The starting design is an antibody Fv that sits against a largely helical surface of a putative bacterial transposase. Its CDR-H3 loop covers a hydrophobic patch, with CDR-H2 and the light-chain loops reaching the residues around it. All structures and binding outcomes here are predicted by computation, and none has been measured in a lab.

Target: MQRAFKVTLIPNHNQQVLINKTIGCARYVYNRFLALKQELYATEQKTLNYNACSQQLTILKKEIEWLKEVDKFALQNSLKNLETAYKNFFTDLKKSKNKKGVGFPRFKKN

Starting design: VH: QVQLVQSGAEVKKPGASVKVSCKAFGYTSKRPVIHWVRQAPGQGLEWVGWINLNKGKARYAQKFQGRVTMTRDTSISTAYMELSRLRSDDTAVYYCARGNVLFVPTRFSWGQGTMVTVSS VL: DIQMTQSPSSVSASVGDRVTIACQASQYIFFDLNWYQQRPGKAPQLLIYAASTLESGVPSRFSGSGSGTDFTLTINSLQPEDFATYYCQQNFVLELTFGGGTKLEIK

Structure prediction before any mutation:
Amino acid sequence: MQRAFKVTLIPNHNQQVLINKTIGCARYVYNRFLALKQELYATEQKTLNYNACSQQLTILKKEIEWLKEVDKFALQNSLKNLETAYKNFFTDLKKSKNKKGVGFPRFKKN
Amino acid sequence: QVQLVQSGAEVKKPGASVKVSCKAFGYTSKRPVIHWVRQAPGQGLEWVGWINLNKGKARYAQKFQGRVTMTRDTSISTAYMELSRLRSDDTAVYYCARGNVLFVPTRFSWGQGTMVTVSS
Amino acid sequence: DIQMTQSPSSVSASVGDRVTIACQASQYIFFDLNWYQQRPGKAPQLLIYAASTLESGVPSRFSGSGSGTDFTLTINSLQPEDFATYYCQQNFVLELTFGGGTKLEIK
């Protein structure tokens, strides 16, 4: 007979600090690159794809020490989520004839 | 280590134009945006605009729309800022500045500044 | 555009004092704020970037704090070379904007 056990993670103080830093850094990366994509779209009618954003993130991490303290896959996942949000936006835009009700992805507040 | 070297001081009369240059050394293709910022004597820093050296696209502060033109020469990695119909209140030090990354800068390197004096 | 409001416009202080300079953005800019020191006749020199990270070679008596819209530069135990003008600058967008400056004068 097989039983599944539910394991509860109880982080110590240092682990909780790292979890909170990771959430904040992931939100920062998402929002910073969203702002860049909005600016480039408004000024140059271009979008910046995931690979280009990832290259910029690699450079940004060399300059900002606290971005290096968190898991790189959490930050890369923020860029993938952003790419998905933009793909959904453009898909919705193509389906709408008058384009009303189709908005750009929004900043993450929390 | 990005180094920005600007042209020398200029003295102009009202109504003339001035063209300031900024030569950018280093990874120009990776860091294409050059900003222009000015500072009148005893005053704060004022953003004039930016130019993308790779594409030549420029954006200007509203205050300077119609009087400023930013151009570049990619063969010598040089940005130019031209200000026309000069007035005495255009007297300032004009700086160029370049971000450390493509479009998500955290830090800027500054040129040495170019004094432009407008007097009759 | 993003307005940067800097206060106070001037401070008179003595060597050894602790000075705090405030900078407020008109919108949320996360951590995208730099602090510069400018001595008379010189170009601005970077002190702090990303709100709180000291530039290489900057003494540890300088510190930056804040995020979002409210930021602070603190100078602990002022030295004679610290009497200069200080500027905050946002770089959240490519259209850069600066605070009005804070002139730090010797008493």

Binder residues carry a VH or VL label, and unlabelled residues belong to the target. Numbering runs sequentially along each chain rather than following an antibody scheme.

At the outset, VH F103 and VH V104 lie against a patch that includes L36, L40 and L60. Salt bridges join VH K55 to E44, VH R107 to E63, and VL D32 to R32. Each step makes one or two swaps in the running best, initially this design.

## Step 1: VH R59->Y and VL F92->Y

VH R59, in CDR-H2, rests on T43. VL F92, in CDR-L3, touches R32, A35 and F107, and its backbone hydrogen-bonds to R32. Does making both tyrosine sacrifice predicted binding strength?

Result: Yes, predicted strength is sacrificed. The variant has no reliable pose to inspect, and the loss cannot be assigned to either swap.

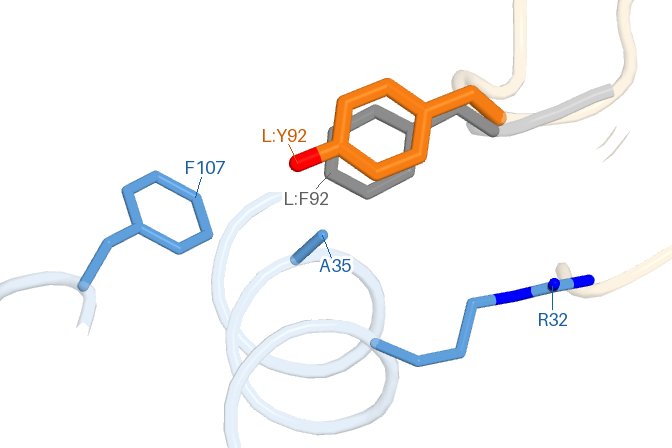
VL F92->Y beside R32, A35 and F107, with the old side chain gray, the new one orange and target residues blue. These views use one predicted model apiece and draw its polar contacts as dashes; the description keeps to bonds found in a majority of the models.

## Step 2: VL D32->W and VL L94->K

VL D32, in CDR-L1, pairs with R32 and hydrogen-bonds to Y28. VL L94, in CDR-L3, contacts E39. Are these swaps expected to give the target a stronger partner?

Result: No, a weaker one is predicted, with no dependable pose. Losing a salt bridge to a bulky ring is a plausible cause, though the lysine may contribute.

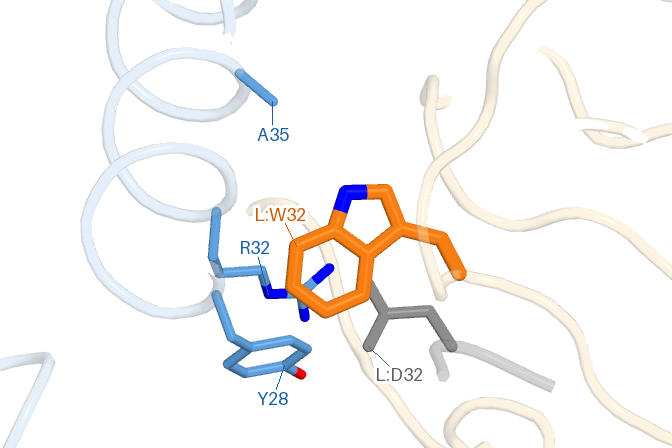
VL D32->W with Y28, R32 and A35.

## Step 3: VH R59->F

This time the arginine resting on T43 changes alone. Does phenylalanine leave modelled binding better or worse?

Result: Worse, and the computed pose is again uncertain. Both variants with a ring here fare poorly, suggesting that the position prefers a flexible or charged side chain.

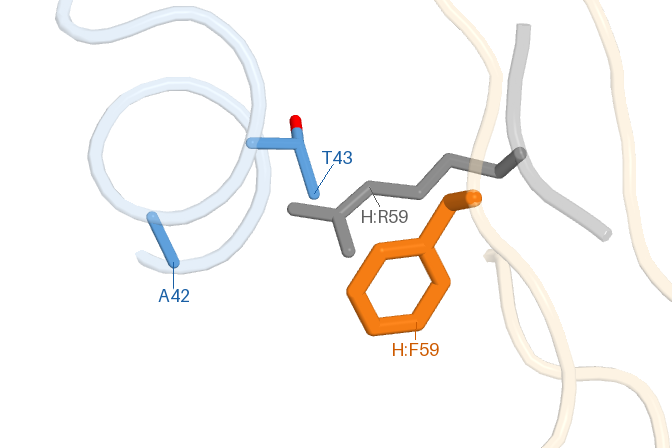
VH R59->F with A42 and T43.

## Step 4: VL F31->M and VL Y49->I

VL F31, in CDR-L1, leans on W66, while framework residue VL Y49 hydrogen-bonds to the E63 backbone. Which way, if any, does predicted binding move?

Result: It shows no clear change. The methionine touches Y28 and W66, and the isoleucine lies against E63 without the hydrogen bond. The new packing may offset what is lost. Ties are not carried forward.

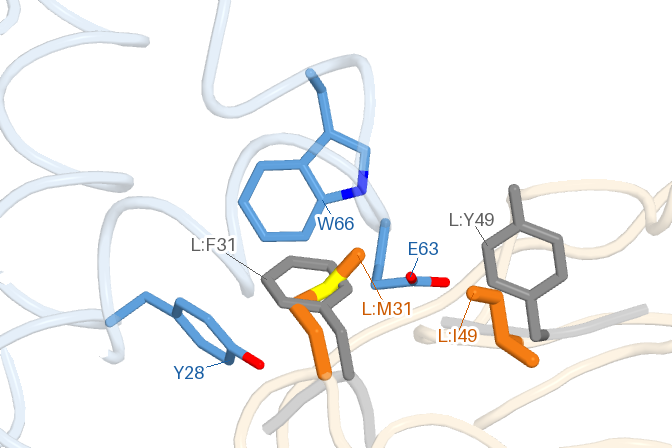
VL F31->M and VL Y49->I with Y28, E63 and W66.

## Step 5: VL N91->W

VL N91, in CDR-L3, hydrogen-bonds to R32 through its backbone. Is the target predicted to be held more firmly with tryptophan here?

Result: No, about as firmly in the model. The pose shifts and the ring only grazes R32. Hydrogen bonds form and break elsewhere, perhaps cancelling out.

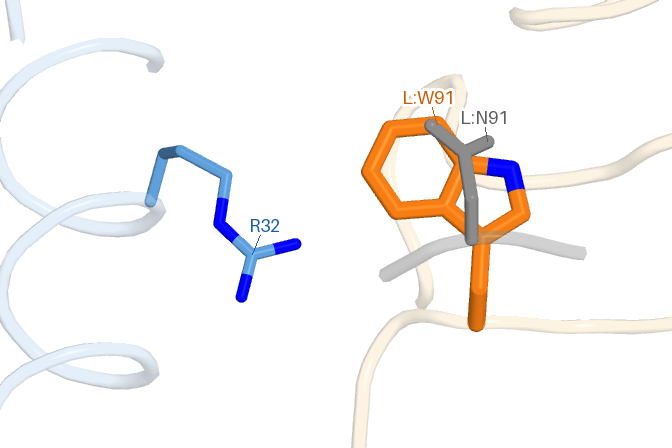
VL N91->W with R32.

## Step 6: VH T106->R

VH T106, in CDR-H3, sits against I64. Does arginine cost any computed binding strength?

Result: No, computed strength is preserved. In a shifted pose, the arginine forms a salt bridge with E39 but also approaches the positive R32. Attraction and repulsion may roughly balance.

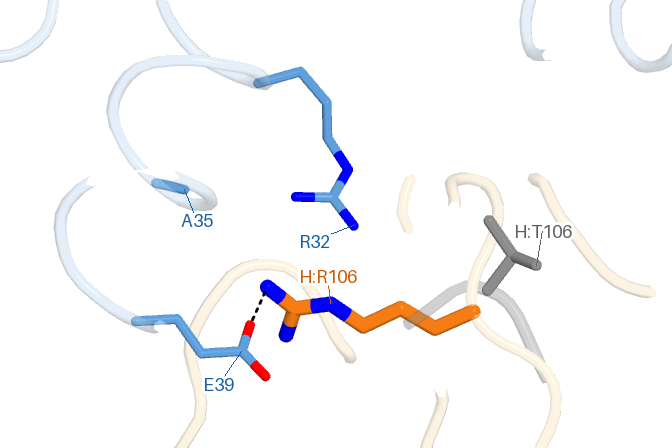
VH T106->R with R32, A35 and E39, the old binder overlaid on the new pose.

## Step 7: VH N52->S and VL T53->R

VH N52, in CDR-H2, only brushes E44, and VL T53, in CDR-L2, hardly reaches W66. Do these swaps give the target a stronger predicted partner?

Result: Yes, a far stronger one is predicted, and both swaps enter the running best. The serine fits against T43 and hydrogen-bonds to E44, while the arginine just skims E65. Elsewhere, VH R31 gains a salt bridge to E39 and VH V33 meets T43, which VH R59 no longer touches. The smaller serine may let the heavy chain settle closer, but neither swap is tested alone.

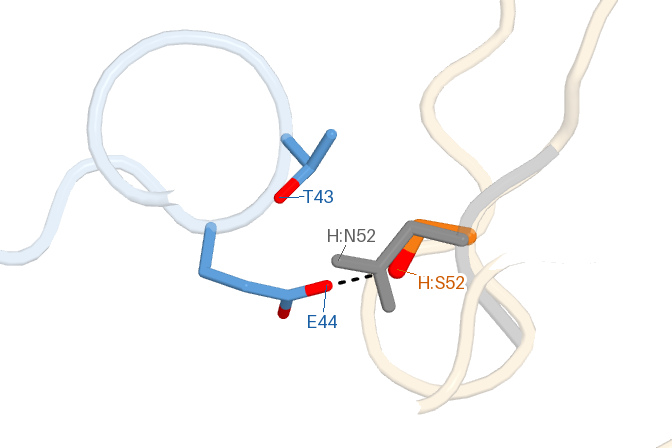
VH N52->S with T43 and E44, the old binder overlaid on the new pose.

## Step 8: VL F31->K

VL F31 now touches both Y28 and W66. Is binding expected to be better or worse with lysine?

Result: Worse, by prediction. The lysine still reaches W66 but loses Y28. A charged tip is probably a poor substitute for a hydrophobic group beside these aromatic rings.

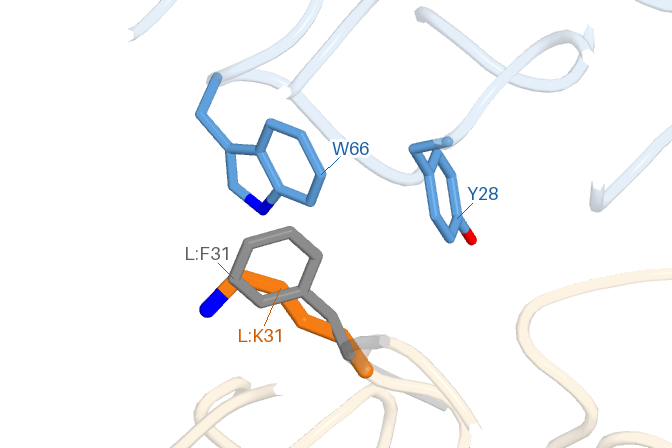
VL F31->K with Y28 and W66.

## Step 9: VH K57->V

VH K57, in CDR-H2, makes only glancing contact with A42, T43 and Q45. In which direction, if any, does valine move modelled binding?

Result: Neither up nor down. Valine is just as loosely engaged with the same residues, so the swap seems to exchange one marginal contact for another.

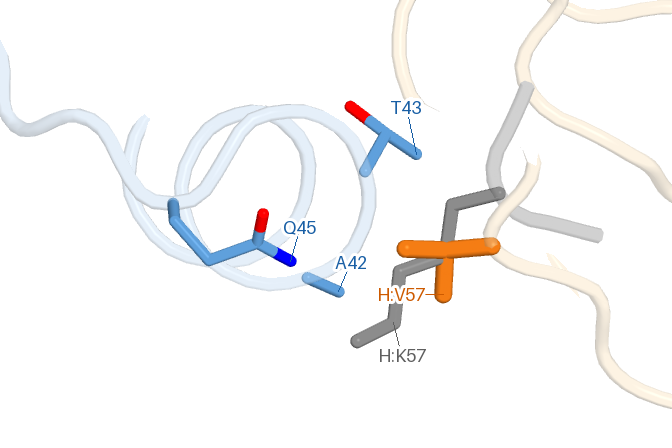
VH K57->V with A42, T43 and Q45.

## Step 10: VH K57->R

The same lysine, at the fringe of A42, T43 and Q45, now becomes arginine. Does the model hold the target more firmly?

Result: Yes, predicted binding is firmer, and the swap joins the running best. Arginine lies against all of these residues and hydrogen-bonds to the A42 backbone, while VH W50 also gains contact with A42. Since the charge is unchanged, the likely advantage is the reach and hydrogen bonding of arginine's broad, flat tip at this helix end.

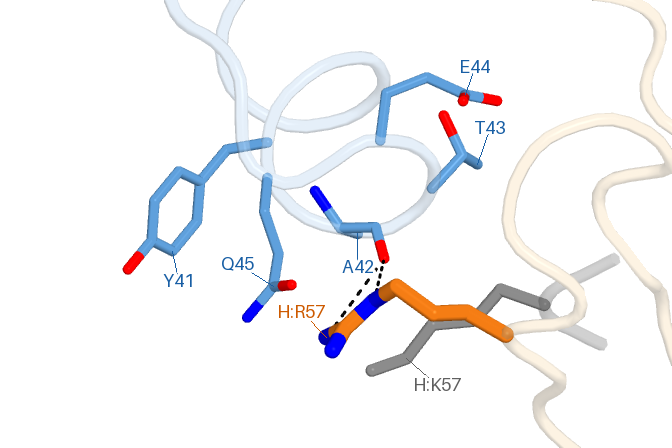
VH K57->R with Y41, A42, T43, E44 and Q45.

## Step 11: VL N91->W revisited

In the current running best, VL N91 scarcely touches R32 and E39. Does tryptophan sacrifice predicted strength in this setting?

Result: No, predicted strength holds. The tryptophan rests on R32 and hydrogen-bonds to it through its own backbone. The contacts do not explain why this brings no gain.

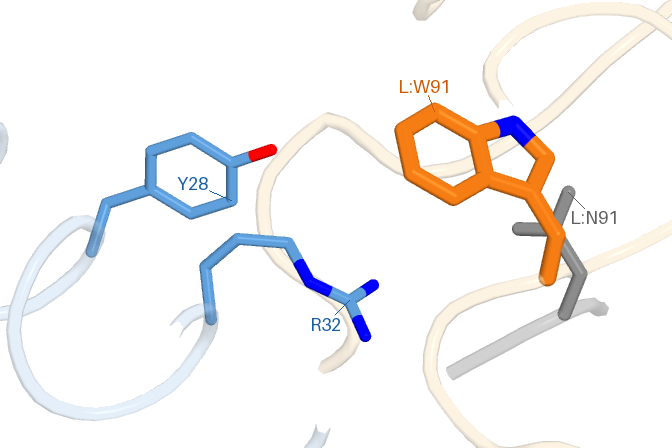
VL N91->W with Y28 and R32.

## Step 12: VL Y28->P and VL F31->L

In CDR-L1, VL Y28 grazes N110, while VL F31 contacts W66 and the target's own Y28. Would this pair of swaps make a stronger computed partner?

Result: No, an equivalent one is predicted. The proline makes no lasting contact, and the leucine settles against I64 and W66. Like methionine earlier, leucine suggests that hydrophobic character matters more here than a ring.

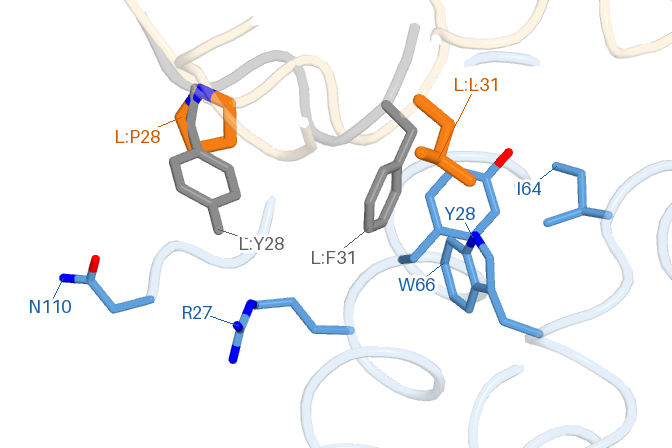
VL Y28->P and VL F31->L with the target's R27, Y28, I64, W66 and N110.

## Step 13: VH P105->L and VL Y49->M

VH P105, in CDR-H3, rests on E63, which VL Y49 now only brushes. Do these swaps leave predicted binding better or worse?

Result: Neither, as it looks about equal. The leucine spreads across L60, E63 and I64, while the methionine has no consistent contact. Wider coverage may be offset by losing proline's rigidity or the tyrosine.

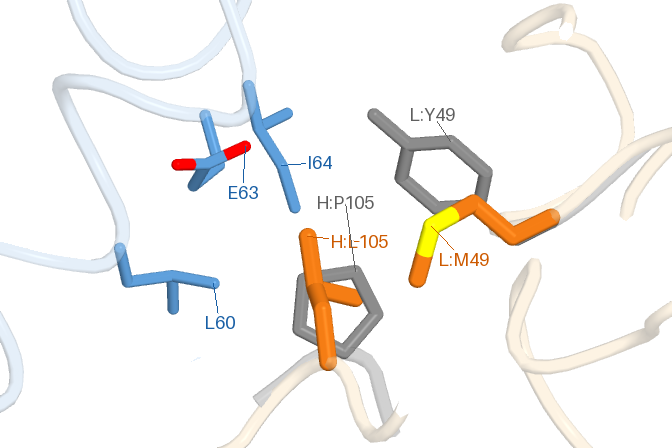
VH P105->L and VL Y49->M with L60, E63 and I64.

## Step 14: VL F30->Y

VL F30, in CDR-L1, lies across R27, Y28 and N31. Which way, if any, does adding a hydroxyl move computed binding?

Result: It stays level. Tyrosine keeps Y28 and N31, loses R27, and hydrogen-bonds to N31 and N110. Those bonds may do little more than replace bonds to water.

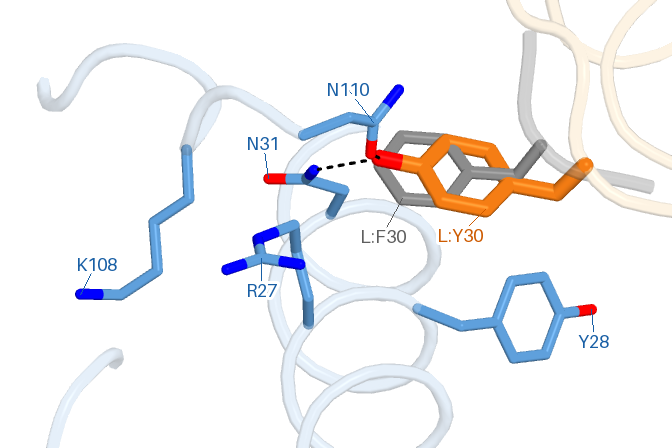
VL F30->Y with R27, Y28, N31, K108 and N110.

## Step 15: VH T106->Y

VH T106 no longer has a stable contact with the target. Is tyrosine expected to give a firmer hold?

Result: Yes, the predicted hold is firmer, and this becomes the running best. The tyrosine lies against E39 and hydrogen-bonds to it. VH V101 gains contact with T43, VH N54 presses against E44, and VH S52 moves its hydrogen bond from E44 to the T43 backbone. Tyrosine probably helps by reaching E39 without bringing positive charge near R32, as arginine does.

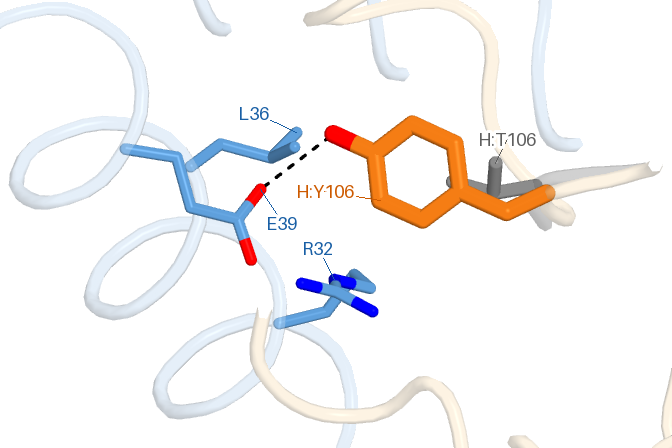
VH T106->Y with R32, L36 and E39.

## Step 16: VL F31->S and VL V93->L

VL F31 sits against Y28 and W66, while VL V93, in CDR-L3, skims E39. Do these swaps give up modelled binding strength?

Result: Yes, modelled strength drops. Serine loses Y28 and hardly reaches W66, and leucine stays as peripheral as valine. Lost hydrophobic packing is the likelier cause, although the swaps are not separated.

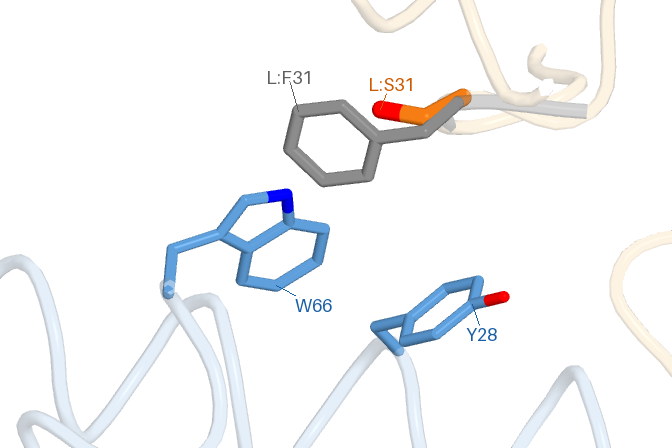
VL F31->S with Y28 and W66.

## Step 17: VH N54->S

VH N54, in CDR-H2, both rests on E44 and hydrogen-bonds to it. Does serine offer the target a stronger predicted partner?

Result: No, a weaker one is predicted. Serine keeps the hydrogen bond, and VH S52 regains its own to E44, but the asparagine's packing is gone. Close fit apparently matters here alongside hydrogen bonding.

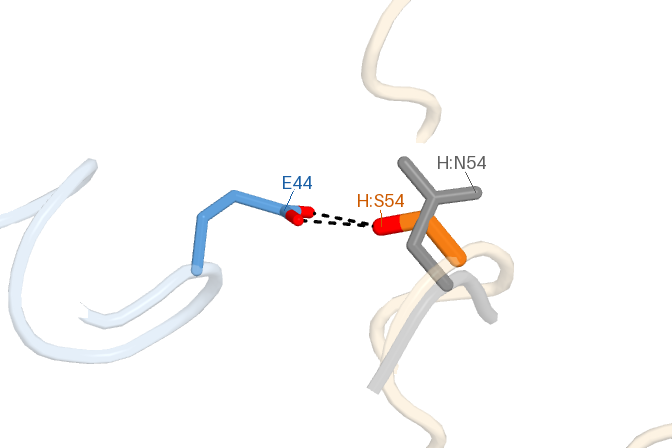
VH N54->S with E44.

## Step 18: VH S52->D

VH S52 nestles against T43 and hydrogen-bonds to its backbone. Does aspartate leave computed binding better or worse?

Result: Far worse, with no trustworthy predicted pose. Aspartate would put negative charge near E44 and cannot donate a hydrogen bond as serine's hydroxyl does, and either could explain the drop.

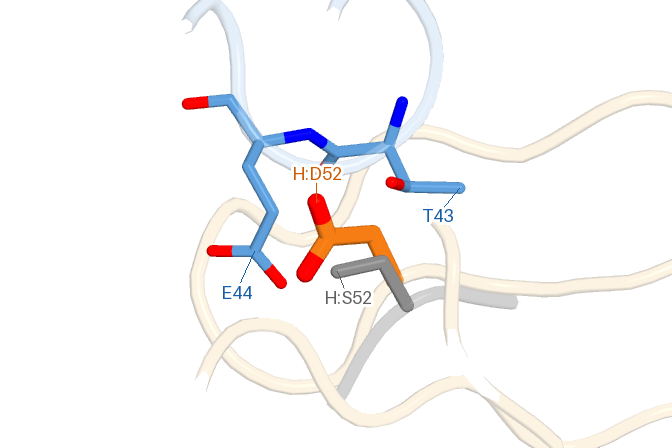
VH S52->D with T43 and E44, the variant overlaid on the earlier design's pose.

## What this target wants

The overall best is the design from step 15, carrying VH N52->S, VH K57->R, VH T106->Y and VL T53->R. It is predicted to bind far better than the start, with moderate confidence in the modelled interface.

Final design: VH: QVQLVQSGAEVKKPGASVKVSCKAFGYTSKRPVIHWVRQAPGQGLEWVGWISLNKGRARYAQKFQGRVTMTRDTSISTAYMELSRLRSDDTAVYYCARGNVLFVPYRFSWGQGTMVTVSS VL: DIQMTQSPSSVSASVGDRVTIACQASQYIFFDLNWYQQRPGKAPQLLIYAASRLESGVPSRFSGSGSGTDFTLTINSLQPEDFATYYCQQNFVLELTFGGGTKLEIK

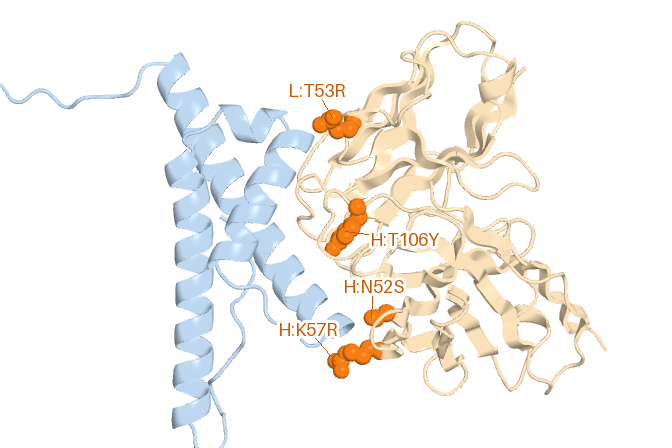
The final complex, with the target pale blue, the binder pale orange and side chains that differ from the start as orange spheres.

The predictions favor a close, polar fit between CDR-H2 and the stretch from A42 to Q45. That means a small hydrogen-bond donor at VH 52, asparagine over serine at VH 54, and arginine over lysine or valine at VH 57. The serine at VH 52 shares its credit with VL R53, which ends up hydrogen-bonded to the E63 backbone.

In CDR-H3, the predictions favor tyrosine at VH 106 as a neutral partner for E39. Hydrophobic VH V101, VH L102 and VH V104 cover the patch around L36, L40 and L60, though no step tests them. On the light chain, the favored choice at VL 31 is a sizeable hydrophobic residue against W66, while VL 30 accepts phenylalanine or tyrosine. VL D32 and VL F92 keep their bonds to R32, and the paired swaps that replace them fare worse.

The predictions argue against aspartate at VH 52, aromatic rings at VH 59, and charged or small polar residues at VL 31. They also show that extra contacts need not help, since those added at VL 30, VL 91 and VH 105 leave computed binding about where it was.